# Reshaping a nanobody against a helix-turn-helix protein

One exposed tyrosine gives this binding site its character. It is the only aromatic residue in the patch, and it sits at the end of a short acidic-then-greasy stretch, next to a helix face of alanines, leucines and glutamates. The target is a YdaS family helix-turn-helix protein from Nitrobacteraceae, and proteins with this fold commonly bind DNA. The binder is a nanobody, a single antibody domain that grips mainly through three loops.

Every structure and every binding effect described here is computed; none has been measured in a laboratory.

Target sequence: MSTEPNRTNDQIKSAALERAKLVCGGNTGLSTALAGLAAAARPPTPQAISQWKQIPAERVLAVEEVTKISRHLLRPDLYGRPNSAAIETIFNQVEAADGV

Starting nanobody sequence: QVKLQQSGGGLVQPGGSLRLSCAASESISSFIVMGWYRQAPGNQRELVATINSDGNTYYADSVKGRFTISRDNAKNTVYLQMNNLEPGDTAVYYCNLLRLRGRYYISSYWGQGTQVTVSS

Structure prediction before any mutation:
Amino acid sequence: MSTEPNRTNDQIKSAALERAKLVCGGNTGLSTALAGLAAAARPPTPQAISQWKQIPAERVLAVEEVTKISRHLLRPDLYGRPNSAAIETIFNQVEAADGV
Amino acid sequence: QVKLQQSGGGLVQPGGSLRLSCAASESISSFIVMGWYRQAPGNQRELVATINSDGNTYYADSVKGRFTISRDNAKNTVYLQMNNLEPGDTAVYYCNLLRLRGRYYISSYWGQGTQVTVSS
Repeated sequence: MSTEPNRTNDQIKSAALERAKLVCGGNTGLSTALAGLAAAARPPTPQAISQWKQIPAERVLAVEEVTKISRHLLRPDLYGRPNSAAIETIFNQVEAADGV
Repeated sequence: QVKLQQSGGGLVQPGGSLRLSCAASESISSFIVMGWYRQAPGNQRELVATINSDGNTYYADSVKGRFTISRDNAKNTVYLQMNNLEPGDTAVYYCNLLRLRGRYYISSYWGQGTQVTVSS
């Protein structure tokens, strides 16, 4: 269980994006969750989300709110990295879902 | 609304240095993330460096150890010090400032761009 490779910021933000989609039920679910925020800017379409390689800077705080995934995991290149336990948790969560 | 005025680019020989400036029309203490991006012809715009409101910084691997981002709140200016420049650093550089608007909404503001050319 303790796999501690040097996780890069690119790997972390990619895993956090995948987890955000999983938490919400895919690209459509994430789009719907973001649309549910009061006074939110126009939510991204499921098509736009499918093209994301990383959470756009403008969306990070909204995605954090609807998924409860920390901004530090979503974009460590913008907000700084979280502790190593949080990093391994996100990778374990993504790995647990890959069998579906 | 928020206007970002860039300066400090130009032509430099390999190994040389430049400092880019990005002056904001409002207090930069109101921005949660400040950063620099660059775009070379034929390439996507890429993140170069960021500094957040807590003072934490991030650098792209290609510039780490050579570039330094900093800010001067009194002058409402964000800087990128670029040392030991290489031909691969040739690009248009853009400053980008992010401001929290409401609880979950972020506005993004861009400077006009400044050309940096490292001649071989």

Residue numbers count straight along each chain, not by an antibody scheme. The tyrosine is the target's Tyr79, preceded by Asp77 and Leu78. In the starting model, the nanobody's first loop lays Ile32 and Val33 against this stretch. The second loop reaches the same stretch with Thr50, Asn52 and Tyr58, helped by the framework residue Leu47. The third loop covers the helix face: Leu98 meets Ala57, Tyr104 meets Leu37, Ala62 and Glu65, Tyr105 meets Ala41, Ile106 meets Glu58 and Leu61, and Ser108 meets Glu58.

Each variant below is compared with the reference, meaning the best design so far. A swap is kept only if its variant becomes the new reference.

## 1. V33Y + Y58W + Y104R

Problem: In the reference, the binder's Val33 rests on the target's Leu78 and Tyr79, Tyr58 on Asn9 and Asp77, and Tyr104 on Leu37, Ala62 and Glu65. Label this triple variant as a gain, a loss or neutral for predicted binding.

Solution: Loss, and a large one by prediction. The reference stays. The model finds no trustworthy placement for the variant, so there are no new contacts to read. Arginine is a charged replacement for an aromatic residue that sat partly on greasy Leu37 and Ala62, which may hurt, but the three swaps cannot be separated.

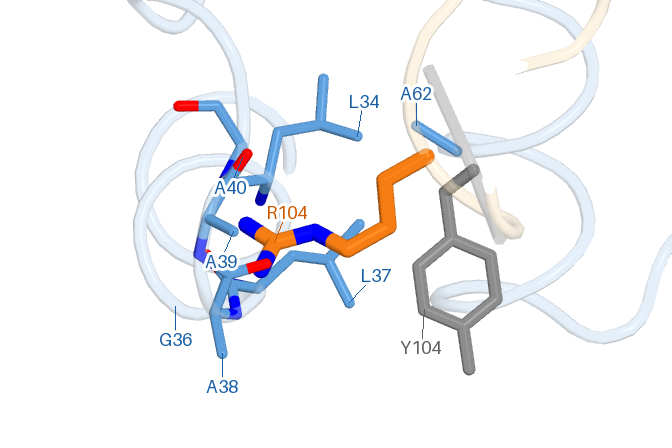
Close-up of Y104R laid onto the earlier design's pose, with the old side chain in gray, the new one in orange and target residues, including Leu37 and Ala62, in blue. These views use one predicted model apiece and draw its polar contacts as dashes; only those that persist from model to model count as bonds in the text.

## 2. Y105G

Problem: Tyr105, in the third loop, sits against the target's Ala41. How does predicted binding shift, if at all, when it becomes glycine?

Solution: It shifts sharply downward in the prediction, and the reference is unchanged. No reliable pose comes back. Glycine has no side chain, so the likely cause is simply the loss of the tyrosine's aromatic surface beside Ala41.

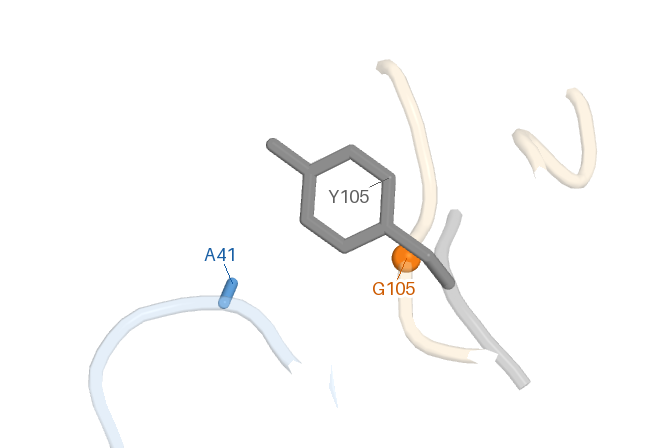
Close-up of Y105G laid onto the earlier design's pose, with the target's Ala41.

## 3. S108Y

Problem: Ser108, near the end of the third loop, touches the target's Glu58 and hydrogen-bonds to it. Suppose someone swaps in tyrosine. Is that an upgrade for predicted binding?

Solution: No, it is a steep predicted downgrade, and Ser108 remains in the reference. The variant's position on the target is left unresolved. Tyrosine keeps a hydroxyl group but is far larger than serine, so bulk is the likelier trouble here.

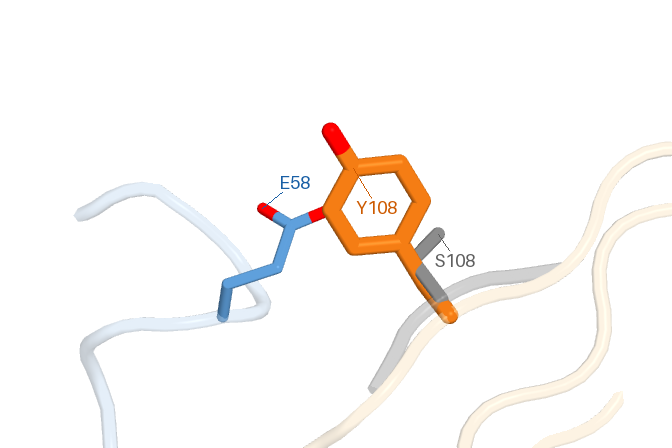
Close-up of S108Y laid onto the earlier design's pose, with the target's Glu58.

## 4. L98I + Y105M + S108Y

Problem: This variant repeats the tyrosine at 108 and adds two swaps. Leu98 touches the target's Ala57, Tyr105 touches Ala41, and Ser108 contacts and hydrogen-bonds Glu58. Does the variant lose or gain predicted affinity relative to the reference?

Solution: It loses affinity, by a wide predicted margin, and the reference carries on as before. Again the modelled interface is too uncertain to interpret. S108Y fares just as badly alone, so it may account for much of this loss. What L98I and Y105M contribute stays unknown.

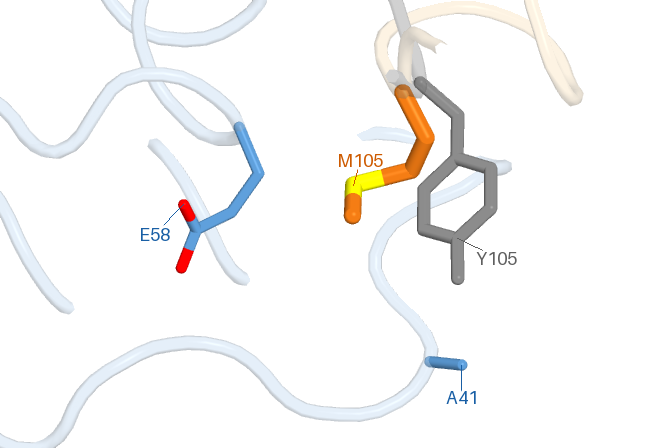
Close-up of Y105M, with the target's Ala41 and Glu58.

## 5. S108R

Problem: Ser108 faces the target's acidic Glu58, and arginine carries the opposite charge. Label the variant as a gain, a loss or neutral for predicted binding.

Solution: Loss, plainly, according to the prediction, so serine stays. The model offers no dependable contacts for Arg108. Opposite charges attract, but arginine is also long and bulky, and its size may outweigh any benefit from the charge.

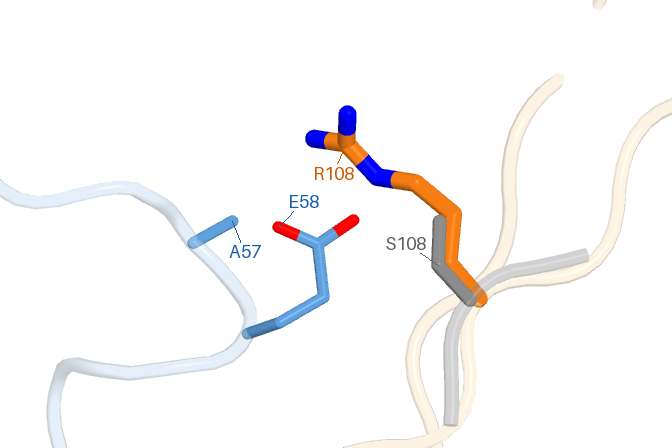
Close-up of S108R, with the target's Ala57 and Glu58.

## 6. I32N

Problem: Ile32, in the first loop, lies against the target's Tyr79. How does predicted binding shift, if at all, when it becomes asparagine?

Solution: It shifts downward, and far, in the model's estimate. The reference keeps Ile32. The variant gives no clear picture of how it would sit. Asparagine is polar where isoleucine is greasy, so it is probably a poorer partner for the tyrosine's ring.

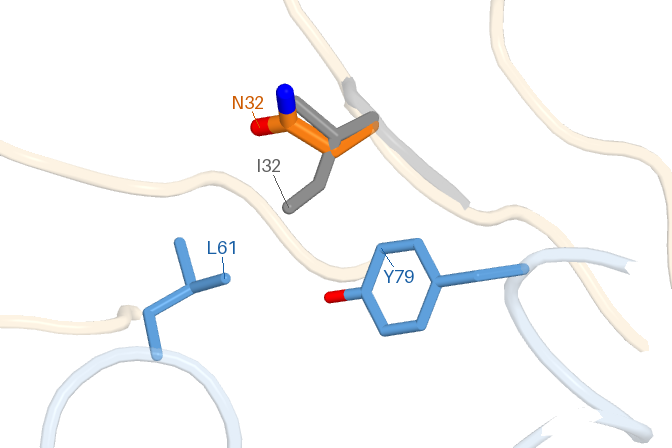
Close-up of I32N laid onto the earlier design's pose, with the target's Leu61 and Tyr79.

## 7. T50V

Problem: Thr50, at the start of the second loop, uses its side chain to hydrogen-bond the backbone of the target's Asp77. Valine is nearly the same size but has no hydroxyl. Is this swap an upgrade for predicted binding?

Solution: No, it is a clear predicted downgrade, and Thr50 stays. The complex is not modelled with confidence. Because valine's side chain cannot form a hydrogen bond, losing the one to Asp77 is the natural suspect.

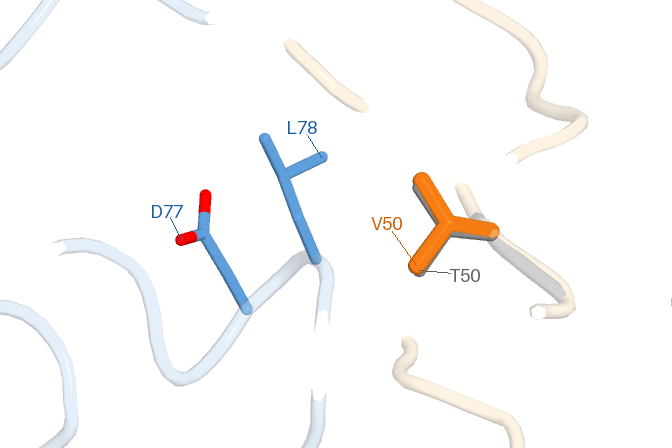
Close-up of T50V laid onto the earlier design's pose, with the target's Asp77 and Leu78.

## 8. R103Y + I106K + S108N

Problem: All three residues are in the third loop. Arg103 has no steady contact with the target, Ile106 rests on Glu58 and Leu61, and Ser108 contacts and hydrogen-bonds Glu58. Does this variant lose or gain predicted affinity?

Solution: It loses a great deal of affinity, by prediction, and the reference stands. Its contacts cannot be read with any confidence. Lysine puts a charge where a greasy side chain met Leu61, which may be part of the problem, though no single swap can be blamed.

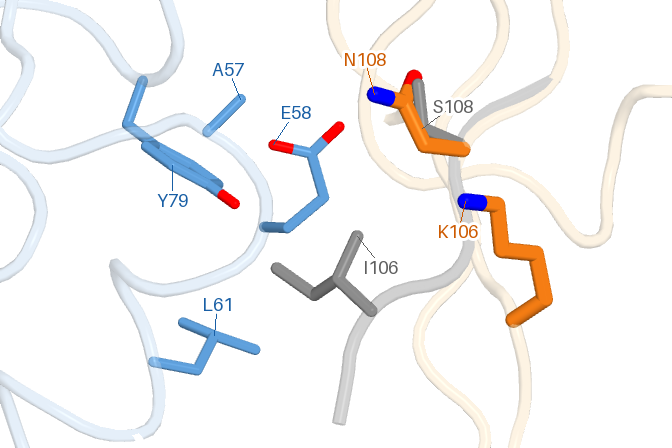
Close-up of I106K and S108N laid onto the earlier design's pose, with target residues including Glu58 and Leu61.

## 9. L100M + Y104N + I106Y

Problem: Here the third loop changes at three other places. Leu100 only grazes the target's Leu61, Tyr104 covers Leu37, Ala62 and Glu65, and Ile106 rests on Glu58 and Leu61. Label the variant as a gain, a loss or neutral for predicted binding.

Solution: Loss, a severe one in the prediction, with nothing carried forward. The model cannot settle on a binding pose. Asparagine is smaller and more polar than Tyr104 and would cover less of the greasy surface, but the effects of the three swaps remain entangled.

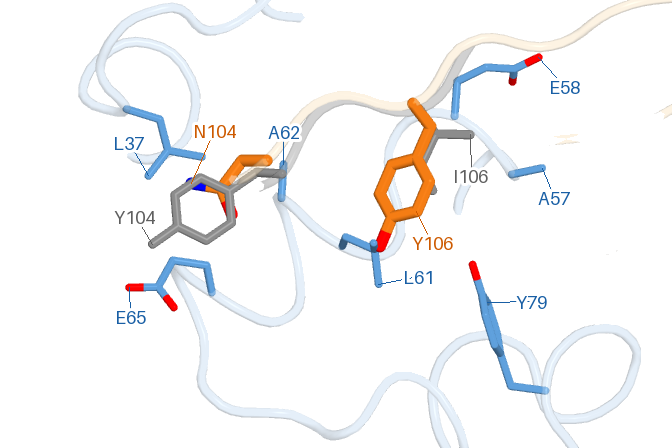
Close-up of I106Y and Y104N laid onto the earlier design's pose, with target residues including Leu37, Leu61 and Ala62.

## 10. D54Y

Problem: Asp54, in the second loop, makes no steady contact with the target. How does predicted binding shift, if at all, when a large aromatic residue replaces it?

Solution: It shifts downward, a definite predicted drop, and Asp54 is retained. No confident arrangement emerges for Tyr54. Since the aspartate touched nothing steadily, the contacts do not explain the result.

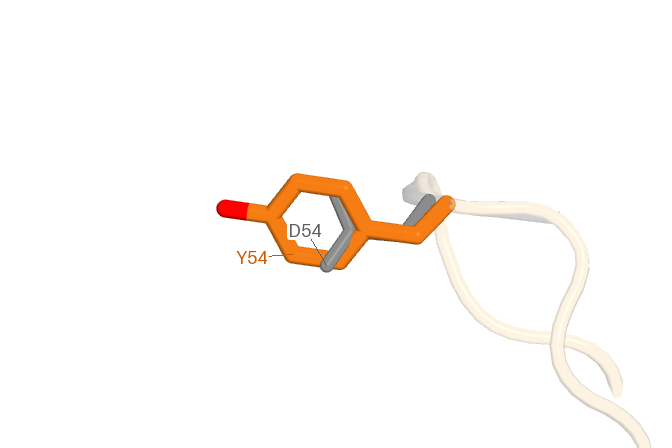
Close-up of D54Y, where no target residue is close enough to be drawn.

## 11. T50S

Problem: Position 50 comes up again. Thr50 hydrogen-bonds the backbone of the target's Asp77, and serine keeps the hydroxyl while dropping a methyl group. Is the swap an upgrade for predicted binding?

Solution: Yes, a clear upgrade by prediction, and this variant becomes the reference. Ser50 makes the same hydrogen bond to the backbone of Asp77. The listed contact is therefore unchanged and does not account for the improvement, though serine's smaller size may ease the fit.

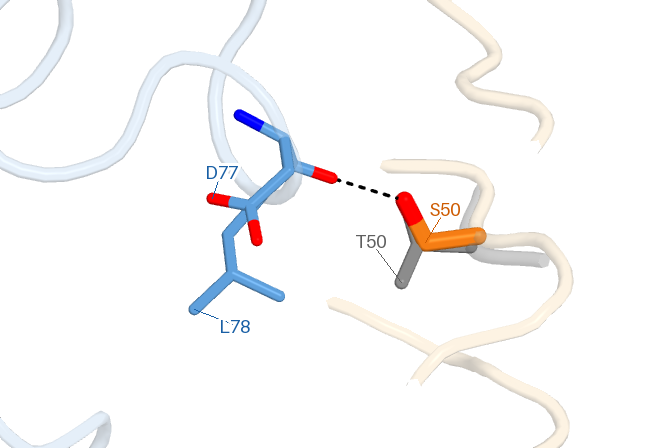
Close-up of T50S, with the target's Asp77 and Leu78.

## 12. I106L

Problem: Ile106 lies against the target's Glu58 and Leu61. Leucine has the same atoms, branched differently. Relative to the reference, which now carries Ser50, does the variant lose or gain predicted affinity?

Solution: It gains affinity, a clear step up in the prediction, and becomes the new reference. Leu106 still covers Glu58 and Leu61, and its backbone now hydrogen-bonds the backbone of Glu58. Nearby, Tyr104 gains a backbone-to-backbone hydrogen bond with the target's Ala62. These added bonds probably help, with the greasy contact preserved.

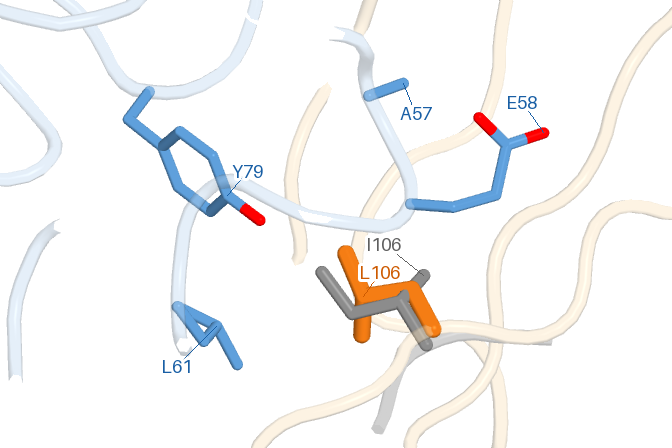
Close-up of I106L, with the target's Ala57, Glu58, Leu61 and Tyr79.

## 13. I32G

Problem: Ile32 still rests on the target's Tyr79, and glycine would remove its side chain entirely. Label the variant as a gain, a loss or neutral for predicted binding.

Solution: Loss, a plain one by prediction, so Ile32 remains. Gly32 has no steady contact with the target, and the binder's Asn52 also loses its hydrogen bond to the backbone of Leu78. Less greasy surface beside Tyr79 is a reasonable explanation, perhaps along with that lost bond.

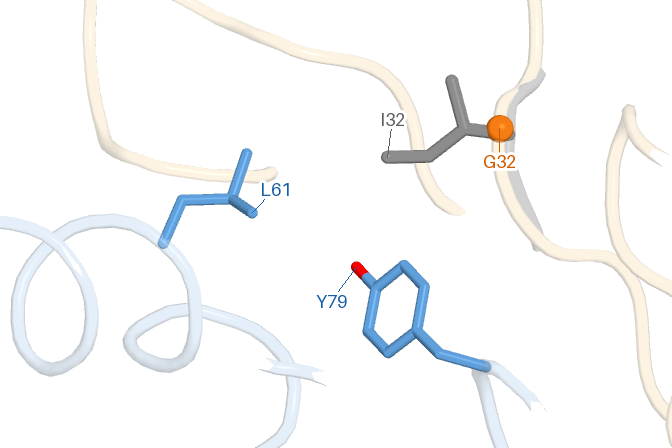
Close-up of I32G, with the target's Leu61 and Tyr79.

## 14. S50T + L98I + Y104P

Problem: This variant returns position 50 to threonine and changes two third-loop residues. Ser50 hydrogen-bonds the backbone of Asp77, Leu98 touches Ala57, and Tyr104 covers Leu37, Ala62 and Glu65 while its backbone bonds to that of Ala62. How does predicted binding shift, if at all?

Solution: It shifts steeply downward in the prediction, and the reference holds. The variant's own contacts are too uncertain to use. Proline lacks tyrosine's large aromatic side chain, a likely handicap at 104, but the other swaps came with it.

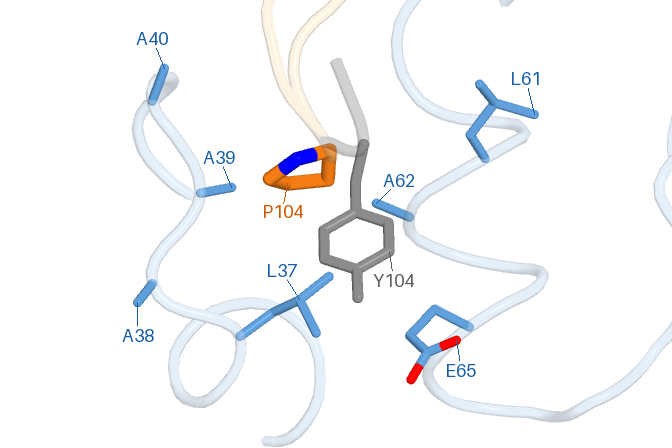
Close-up of Y104P laid onto the earlier design's pose, with target residues including Leu37, Ala62 and Glu65.

## 15. N52V + Y58F + S108P

Problem: Asn52 hydrogen-bonds the backbone of the target's Leu78 and Tyr79, Tyr58 touches Asn9 and Asp77, and Ser108 contacts and hydrogen-bonds Glu58. All three replacements are less polar. Is this an upgrade for predicted binding?

Solution: Yes, a clear predicted upgrade, and all three swaps enter the reference. Val52 now rests on Tyr79, Phe58 on Tyr79 and Gly80, and Pro108 on Glu58. Leu47 gains contact with Leu78, and Ser50 with that residue's backbone through a hydrogen bond. In exchange, Ile32 lets go of Tyr79, Val33 of Leu78 and Leu98 of Ala57. Greasier cover over Tyr79 may repay the lost hydrogen bonds, but the credit belongs to the set.

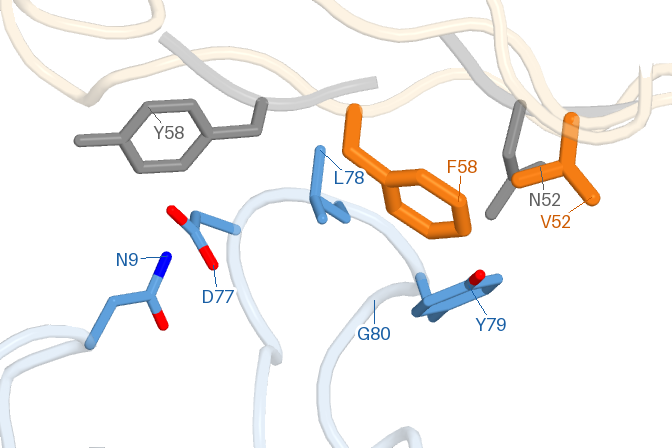
Close-up of Y58F and N52V, with the target's Asn9, Asp77, Leu78, Tyr79 and Gly80.

## 16. F58D + Y105R + L106K

Problem: Phe58 rests on the target's Tyr79 and Gly80. Tyr105 now touches Ala41, Glu58 and Arg59, and Leu106 covers Glu58 and Leu61 with a backbone hydrogen bond to Glu58. Does adding three charged side chains lose or gain predicted affinity?

Solution: It loses affinity heavily, by prediction, and the reference is kept. No believable interface is returned. Charge replaces aromatic or greasy surface at every changed position, and Arg105 would also approach the target's like-charged Arg59. Either could contribute, and the swaps cannot be ranked.

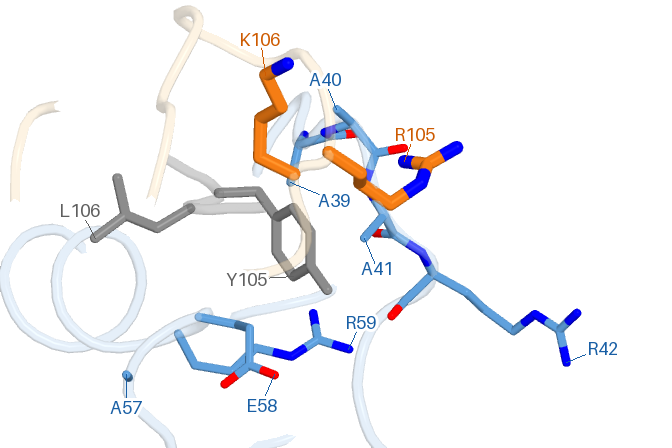
Close-up of Y105R and L106K laid onto the earlier design's pose, with target residues including Ala41, Glu58 and Arg59.

## The final design

The best design overall is the variant from section 15, which carries T50S + I106L + N52V + Y58F + S108P relative to the start. It is predicted to bind far better than the starting nanobody, and its modelled interface is confident. Whether it binds in reality is unknown.

Final nanobody sequence: QVKLQQSGGGLVQPGGSLRLSCAASESISSFIVMGWYRQAPGNQRELVASIVSDGNTFYADSVKGRFTISRDNAKNTVYLQMNNLEPGDTAVYYCNLLRLRGRYYLSPYWGQGTQVTVSS

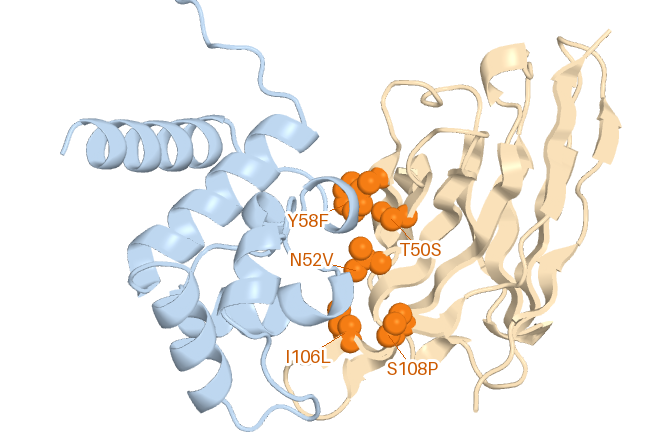
The whole final complex, with the target in pale blue, the binder in pale orange and the side chains that differ from the start as orange spheres.

## What this target wants from a binder

The predictions favor two cooperating surfaces. Around the target's Asp77, Leu78 and Tyr79, position 50 wants a small side chain with a hydroxyl: serine does better than threonine, and valine, which lacks the hydroxyl, does worse. Valine at 52 and phenylalanine at 58 suit Tyr79 in the final model, though they arrived together with proline at 108, so their separate worth is unproven. Position 32 did poorly as asparagine or glycine while isoleucine still touched Tyr79. That contact is gone from the final model, so its present importance is open.

Against the helix face, position 106 wants a greasy side chain, with leucine favored over isoleucine; lysine and tyrosine appeared there only in losing combinations. Tyrosine is the safest choice at 105, where glycine alone is costly. It is also the one to keep at 104, although every replacement there was tested alongside other swaps. Position 108, facing Glu58, favors something compact: tyrosine and arginine each fail alone, while proline succeeds as part of a set.

What to avoid, on these predictions, is bulk beside Glu58, the loss of the hydroxyl at 50, and charged side chains in place of greasy or aromatic ones, with the caution that this last lesson rests on combined swaps. Residues without contacts are not automatically free to change either, as D54Y shows.